# Side-chain swaps in a nanobody against an ArsR family regulator

The target is an ArsR family transcription regulator from Bacillales: MQDIFKAMADPTRREIISILIQQDLTVKEINKRINIPDSTLSHHLEILYRSGLVSKRRSGTFILYSASLSVLEEFIAFISLKFTKT

Starting nanobody, numbered sequentially along its chain: DVQLVESGGGLVQAGGSLRVSCAASGRTSSIHIMGWFRQAPGKEREFVAAIILQLEITYYADSVKGRFTISRDSAKNTVYLQMNSLKPEDTAVYYCAAASDVEIRLLPRRGAYDYWGQGTQVTVSS

This is the structural model for those sequences.
């Protein structure tokens, strides 16, 4: 949970999540949508991975990234409870 | 206690663009997801797009990816669907929907949504 707030604060990382909740993708496939420098995308994915918001696995010679839906749902529930108090 | 009102529907030529809007009112602080569905004559209501409001995380049906964009105006409780490169098969009544529960796997499912608007007609002519 501690790094999830940091990870979700960036608009580019939220866009990456939007892409990955629909389909597991390689870095190359992600960058076809985002179109940013490769080193910048790798940095974003590392932040998302360390936060638990994405996971990765080998598929042949490629690494596939997945959104961690349960982690994202828990985060949304948490911020909803914290920010609906008056 | 949540009302959804769509607007912006109309007639447009194929290849054109149109933006529809959905204004939410009432107890909107409990709403976390808003989305768009559409129903063509003789067909079942089908998912178009959804947005998780606080994070602006978006989800699209395959048939509209790259052509349609869902967005929100945080200053107003309003969600937009920008529809570009319109085709005659996009002709339908477009319905706004909203939900308080967040189940990402269920975003494309009609049953995940608690509130519905009355719809706005979009007609794409050739």
């Amino acid at each position: 949970m501690q790094d999830i707030f940091k990870a979700m604060a960036d608009p580019t990382r939220r866009e990456i999540i939007s892409i990955l909740i629909q389909q597991d993708l390689t870095v190359k496939e992600i960058n076809k949508r985002i179109n940013i420098p490769d080193s910048t995308l790798s940095h974003h994915l590392e932040i998302l991975y360390r936060s638990g918001l994405v996971s990765k696995r080998r598929s042949g010679t490629f690494i596939l990234y997945s959104a961690s839906l349960s982690v994202l749902e828990e985060f949304i529930a948490f911020i909803s409870l914290k920010f609906t108090k008056t | 206690d949540v009302q959804l009102v769509e607007s912006g529907g109309g007639l447009v030529q194929a290849g054109g663009s149109l933006r529809v809007s959905c204004a939410a009112s009432g107890r909107t602080s409990s709403i976390h997801i808003m989305g768009w569905f559409r129903q063509a004559p003789g067909k079942e209501r089908e998912f178009v797009a959804a947005i998780i409001l606080q994070l602006e995380i978006t989800y699209y049906a395959d048939s509209v990816k790259g052509r349609f964009t869902i967005s929100r105006d945080s200053a107003k409780n309003t969600v937009y669907l920008q529809m570009n490169s319109l085709k005659p098969e996009d002709t339908a009544v477009y319905y706004c929907a909203a939900a308080s529960d967040v189940e990402i796997r269920l975003l494309p499912r009609r049953g995940a949504y608690d509130y519905w608007g009355q719809g706005t007609q979009v007609t794409v002519s050739s």

Every structure here, and every gain, loss or tie, is computed rather than measured.

## I104M

The binder's Ile104, in CDR3, nestles against target Ile21, Leu69, Leu72 and Glu73, and its backbone hydrogen-bonds to Glu73. With methionine here, would the binder hold on more firmly?

Prediction: No, far less firmly, so the starting design stays. No reliable pose emerges. Methionine is also hydrophobic, which suggests that isoleucine's branched shape matters.

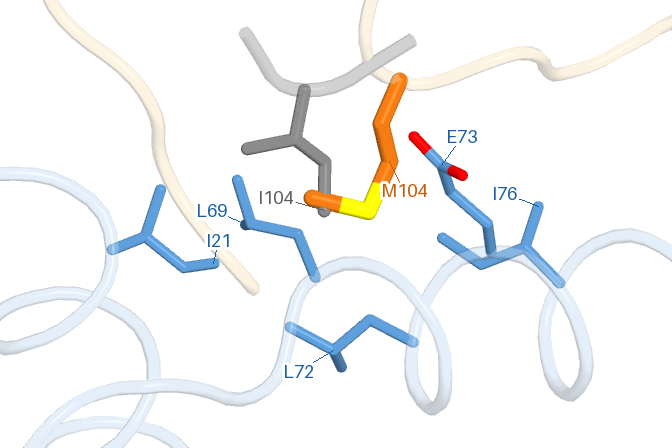
I104M near target Ile21, Leu69, Leu72 and Glu73, with the old side chain gray, the new one orange and target residues blue. Only one of the repeated predictions is pictured each time, with dashes for its possible hydrogen bonds; some don't hold up in repeat predictions, and the text doesn't count them.

## T58D

In CDR2, the binder's Thr58 makes a backbone hydrogen bond to target Ser18. How does aspartate here affect recognition?

Prediction: Recognition suffers badly, and Thr58 stays. Asp58 still hydrogen-bonds to Ser18, but the backbone bond is gone, perhaps loosening the loop's alignment.

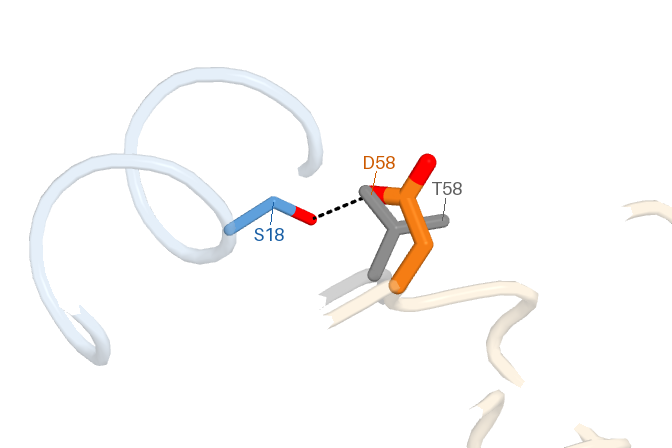
T58D beside target Ser18.

## R105V

The binder's Arg105, in CDR3, rests on target Leu69. Would a valine variant bind more weakly or more strongly?

Prediction: Much more weakly, so Arg105 remains. The binder cannot be placed with confidence. Valine may be too short to replace arginine's long side chain against Leu69.

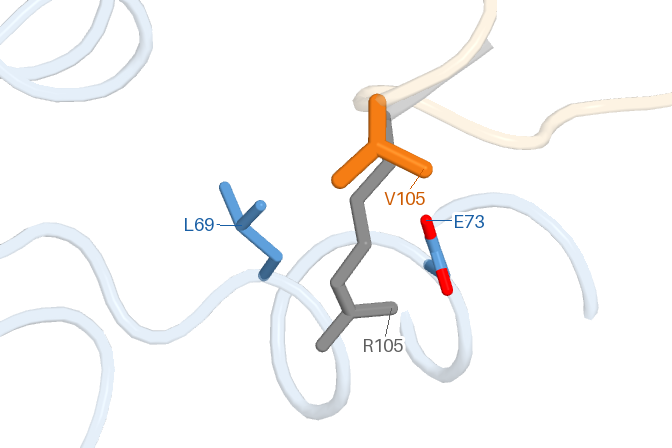
R105V beside target Leu69 and Glu73.

## S29I+L55G

The binder's Ser29, in CDR1, grazes target Thr84. Its Leu55, in CDR2, contacts target Met8, Phe75 and Ile76, with a backbone hydrogen bond to Arg14. Does this pair of swaps improve or worsen binding?

Prediction: It worsens binding greatly, and neither is kept. The pose becomes uncertain. Glycine probably leaves a hydrophobic patch uncovered, though the two effects cannot be separated.

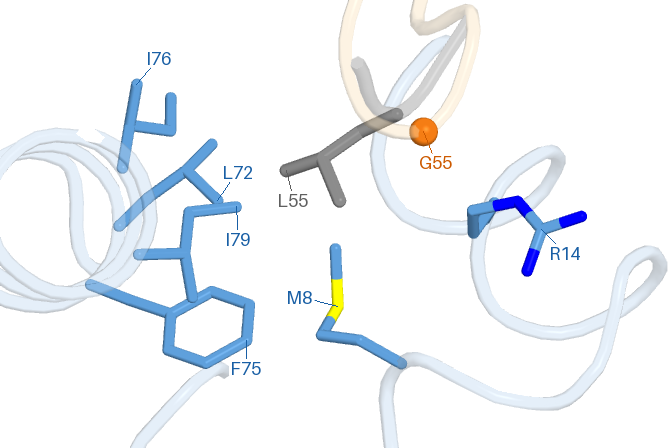
L55G overlaid on the earlier pose, near target Met8, Phe75 and Ile76.

## I104A

Alanine trims the binder side chain that meets target Ile21, Leu69, Leu72 and Glu73. What affinity change is expected?

Prediction: A large decrease, so Ile104 stays. No dependable complex is modelled. A lone methyl group likely cannot fill the space among these residues.

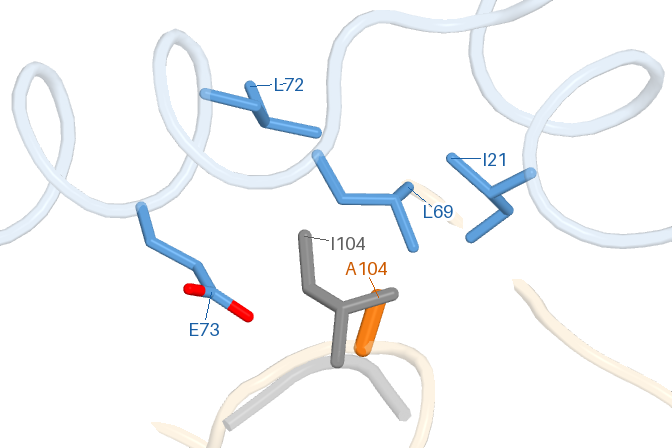
I104A overlaid on the earlier pose, near target Ile21, Leu69 and Leu72.

## Q54A+I104N

The binder's Gln54, in CDR2, leans on target Ile79, while its Ile104 occupies the patch around target Leu69. Had both swaps been made, would the grip be firmer?

Prediction: No, far looser, and both are dropped. The binding position is unresolved. Polar asparagine plausibly suits that oily patch poorly, but shortening Gln54 could contribute.

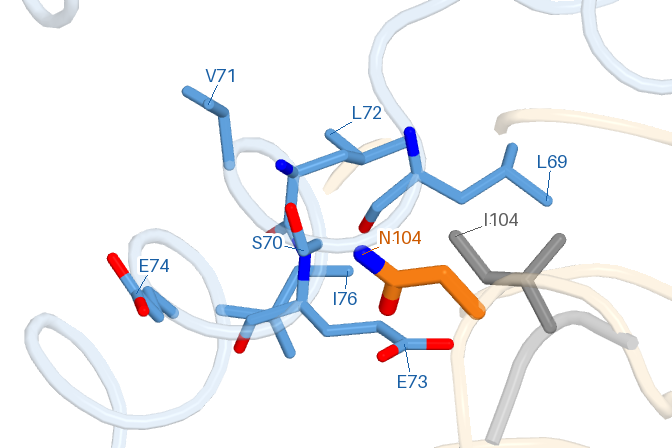
I104N overlaid on the earlier pose, near target Leu69, Leu72 and Glu73.

## L55V

The binder's Leu55 reaches target Met8, Phe75 and Ile76. What does valine here do to recognition?

Prediction: Recognition suffers greatly, so Leu55 remains. No convincing pose is found. Being shorter and branched nearer the backbone, valine may miss the patch or distort the loop.

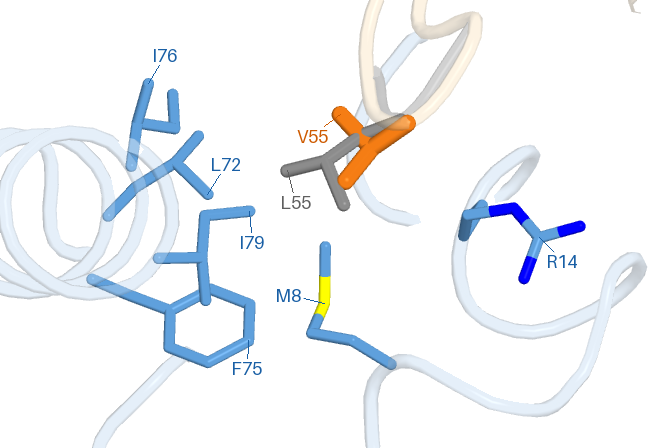
L55V overlaid on the earlier pose, near target Met8, Phe75 and Ile76.

## I104H

Histidine puts a ring where the binder's Ile104 meets target Ile21, Leu69, Leu72 and Glu73. Would binding be weaker or stronger?

Prediction: Much weaker, and the swap is discarded. Its contacts cannot be assigned reliably. A flat, polar ring probably fits poorly among aliphatic side chains.

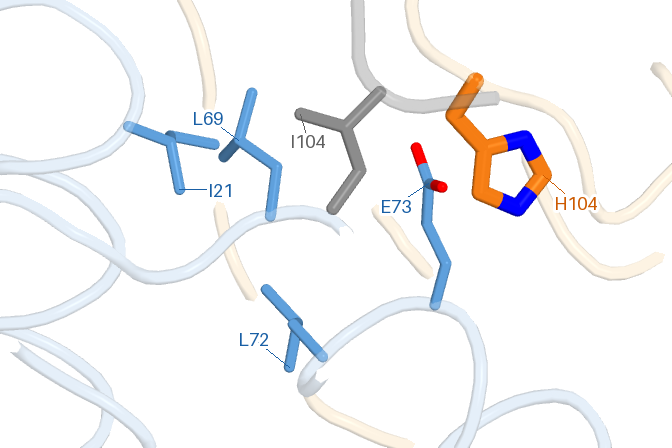
I104H overlaid on the earlier pose, near target Ile21, Leu69 and Leu72.

## I104K

The binder's Ile104 touches acidic target Glu73 as well as hydrophobic residues. Does positively charged lysine improve or worsen binding?

Prediction: It worsens binding sharply, so Ile104 stays. There is no trustworthy pose. Any attraction to Glu73 seems too small to repay burying a charge.

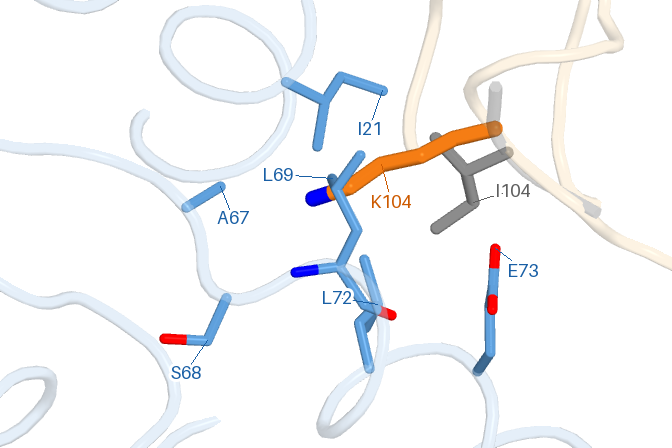
I104K overlaid on the earlier pose, near target Leu69, Leu72 and Glu73.

## I57M+I104A

The binder's Ile57, in CDR2, sits against target Met8, Ile17, Ser18 and Leu72, and its Ile104 covers the neighbouring patch. What affinity change should this pair bring?

Prediction: A large decrease, and neither swap is kept. Placement is uncertain. I104A alone does comparable damage, so methionine's own effect is unknown.

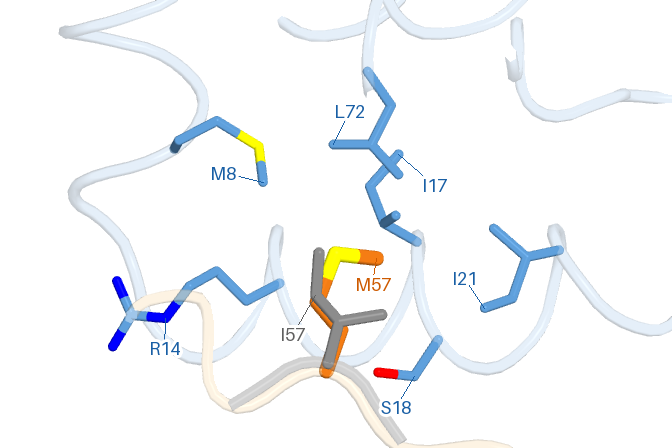
I57M overlaid on the earlier pose, near target Met8, Ile17, Ser18 and Leu72.

## E103G

The binder's Glu103, in CDR3, only brushes target Glu73. With glycine here, would the binder hold on more firmly?

Prediction: No, less firmly, and the start remains the best design so far. Gly103 makes the same faint contact, which leaves the loss unexplained. Added loop flexibility is one possibility.

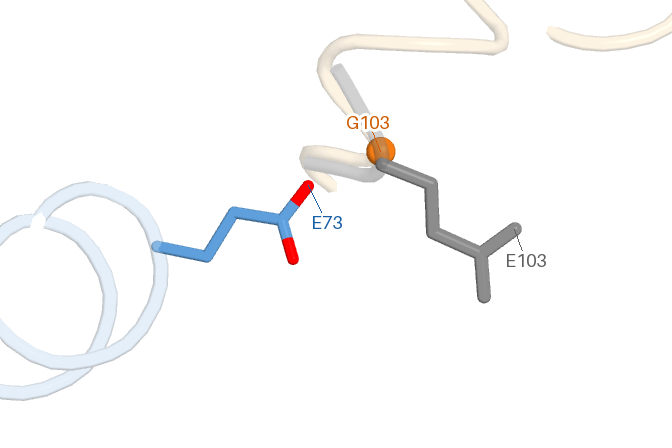
E103G beside target Glu73.

## I57L+E103R

The binder's Ile57 contacts target Met8, Ile17, Ser18 and Leu72, while its Glu103 skims target Glu73. How do these swaps together affect recognition?

Prediction: Recognition improves, and both are carried forward. Leu57 keeps target Met8, Ile17 and Leu72, trading Ser18 for Arg14. Arg103 still hardly meets Glu73. Leucine may fit better, or arginine may ease repulsion between the two glutamates, but neither swap can claim the credit alone.

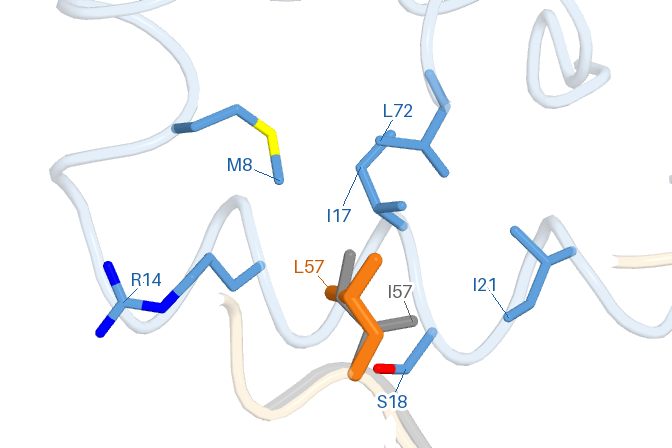
I57L near target Met8, Arg14, Ile17, Ser18 and Leu72.

## Y59R+V102W

The binder's Tyr59, in CDR2, lies against target Ile21 and Gln22, and its Val102, in CDR3, against target Ile76. Would this variant bind more weakly or more strongly than the best design so far?

Prediction: Far more weakly, so both swaps are dropped. No reliable arrangement emerges. Tryptophan may crowd the target helix, arginine may lose tyrosine's ring packing, or both.

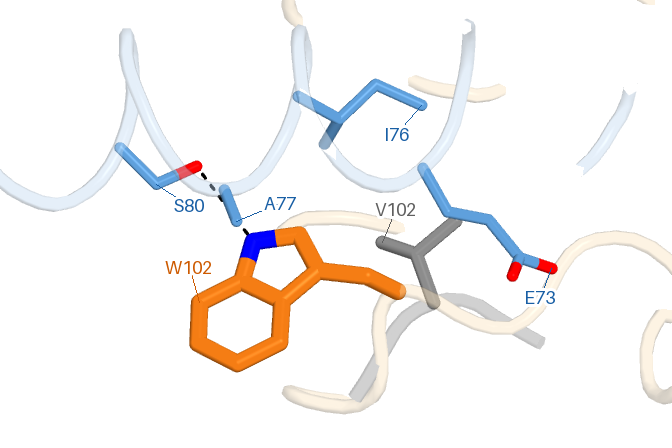
V102W near target Glu73, Ile76, Ala77 and Ser80.

## H32N

The binder's His32, in CDR1, presses against target Ser80 and hydrogen-bonds to it. Does asparagine improve or worsen binding?

Prediction: It improves binding, and H32N joins I57L+E103R. Asn32 keeps the hydrogen bond without the packing. The smaller amide may meet the serine more comfortably than a ring does.

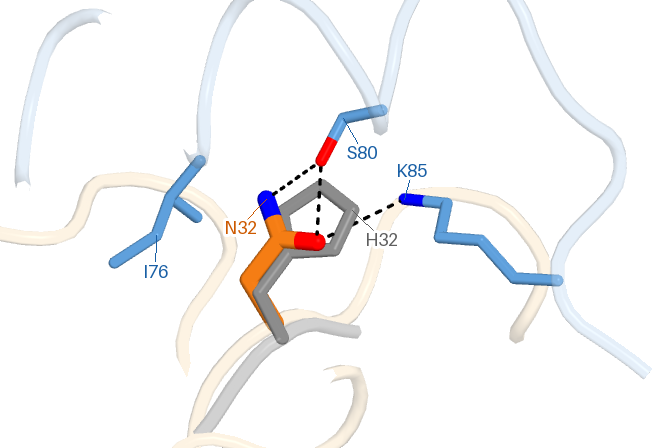
H32N near target Ile76, Ser80 and Lys85.

## L57Q

In the best design so far, Leu57 touches target Met8, Arg14 and Ile17. What affinity change is expected with glutamine?

Prediction: A large decrease, so Leu57 stays. The pose is no longer dependable. A polar amide likely gives up water here without finding good hydrogen-bond partners.

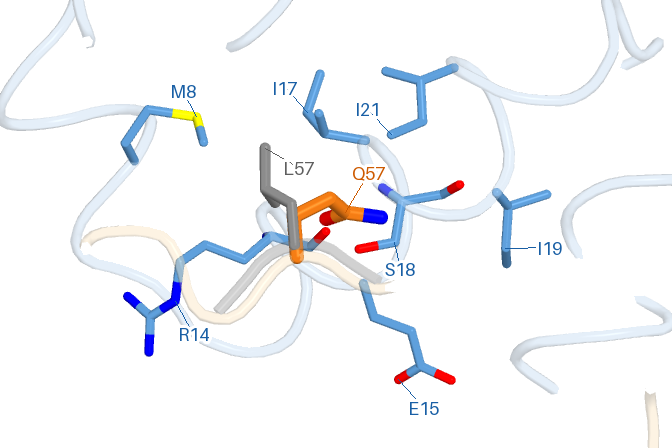
L57Q overlaid on the earlier pose, near target Met8, Arg14 and Ile17.

## I104H added to H32N+I57L+E103R

The binder's Ile104 still meets target Ile21, Leu69, Leu72 and Glu73. Would histidine give a firmer hold in this background?

Prediction: No, a far weaker one, and Ile104 is retained. Again the binder has no clear placement. The swaps elsewhere apparently cannot offset a polar ring here.

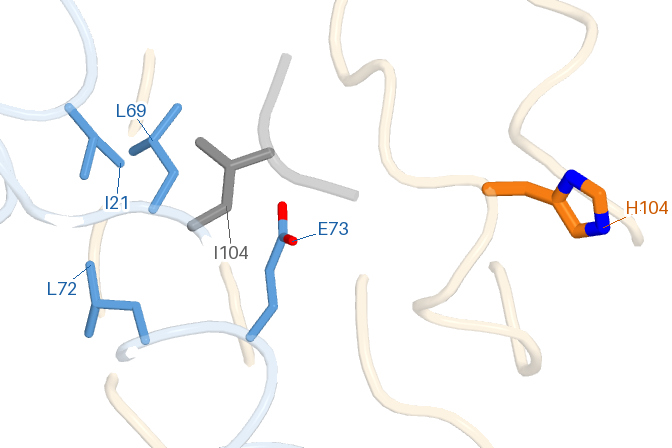
I104H overlaid on the earlier pose, near target Ile21, Leu69, Leu72 and Glu73.

## S29E

The binder's Ser29 now lightly touches target Lys85. What does glutamate here do to recognition?

Prediction: Recognition looks essentially the same, so Ser29 stays. Glu29 grazes target Thr84 instead and forms no salt bridge with Lys85. It probably lies too far out to contribute.

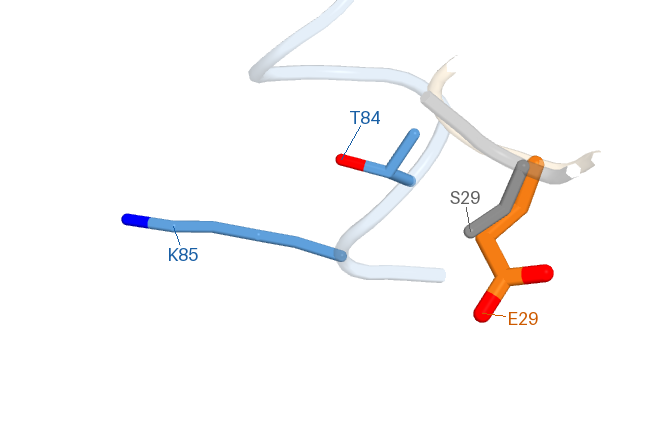
S29E beside target Thr84 and Lys85.

## What this target wants from a binder

The best design overall, H32N+I57L+E103R, is predicted to bind far better than the start: DVQLVESGGGLVQAGGSLRVSCAASGRTSSINIMGWFRQAPGKEREFVAAIILQLELTYYADSVKGRFTISRDSAKNTVYLQMNSLKPEDTAVYYCAAASDVRIRLLPRRGAYDYWGQGTQVTVSS

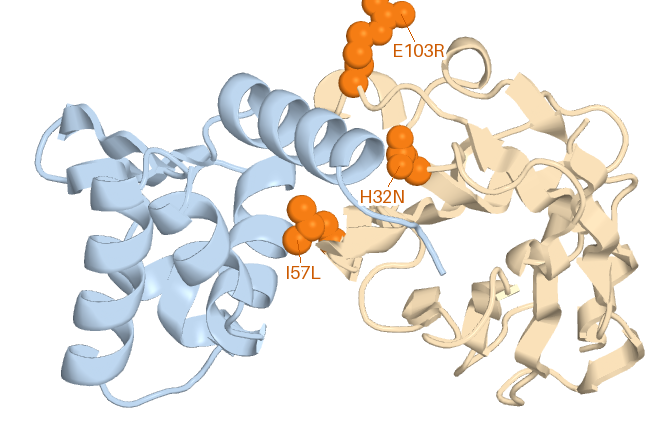
The final complex, with the target pale blue, the binder pale orange and the changed side chains as orange spheres.

The predictions favor closely fitting aliphatic side chains against the target's hydrophobic helices. Binder Ile104 covers target Ile21, Leu69 and Leu72, binder Leu55 covers target Phe75, Ile76 and Ile79, and binder Leu57 meets target Met8, Arg14 and Ile17. The binder's Ile52, Gln54, Tyr59, Val102 and Arg105 add packing around them.

They also favor a small polar residue, asparagine, at binder position 32 facing target Ser80, and keeping the backbone hydrogen bonds from binder positions 55, 58, 60 and 104 to target Arg14, Ser18, Gln22 and Glu73, respectively. Binder Arg103 has support only in combination with Leu57.

In the binder, the predictions argue against shrinking positions 55, 104 or 105, placing polar side chains at 57 or 104, and using aspartate at 58 or glycine at 103. Even L55V and I104M bring large predicted losses, so shape appears to matter alongside hydrophobicity.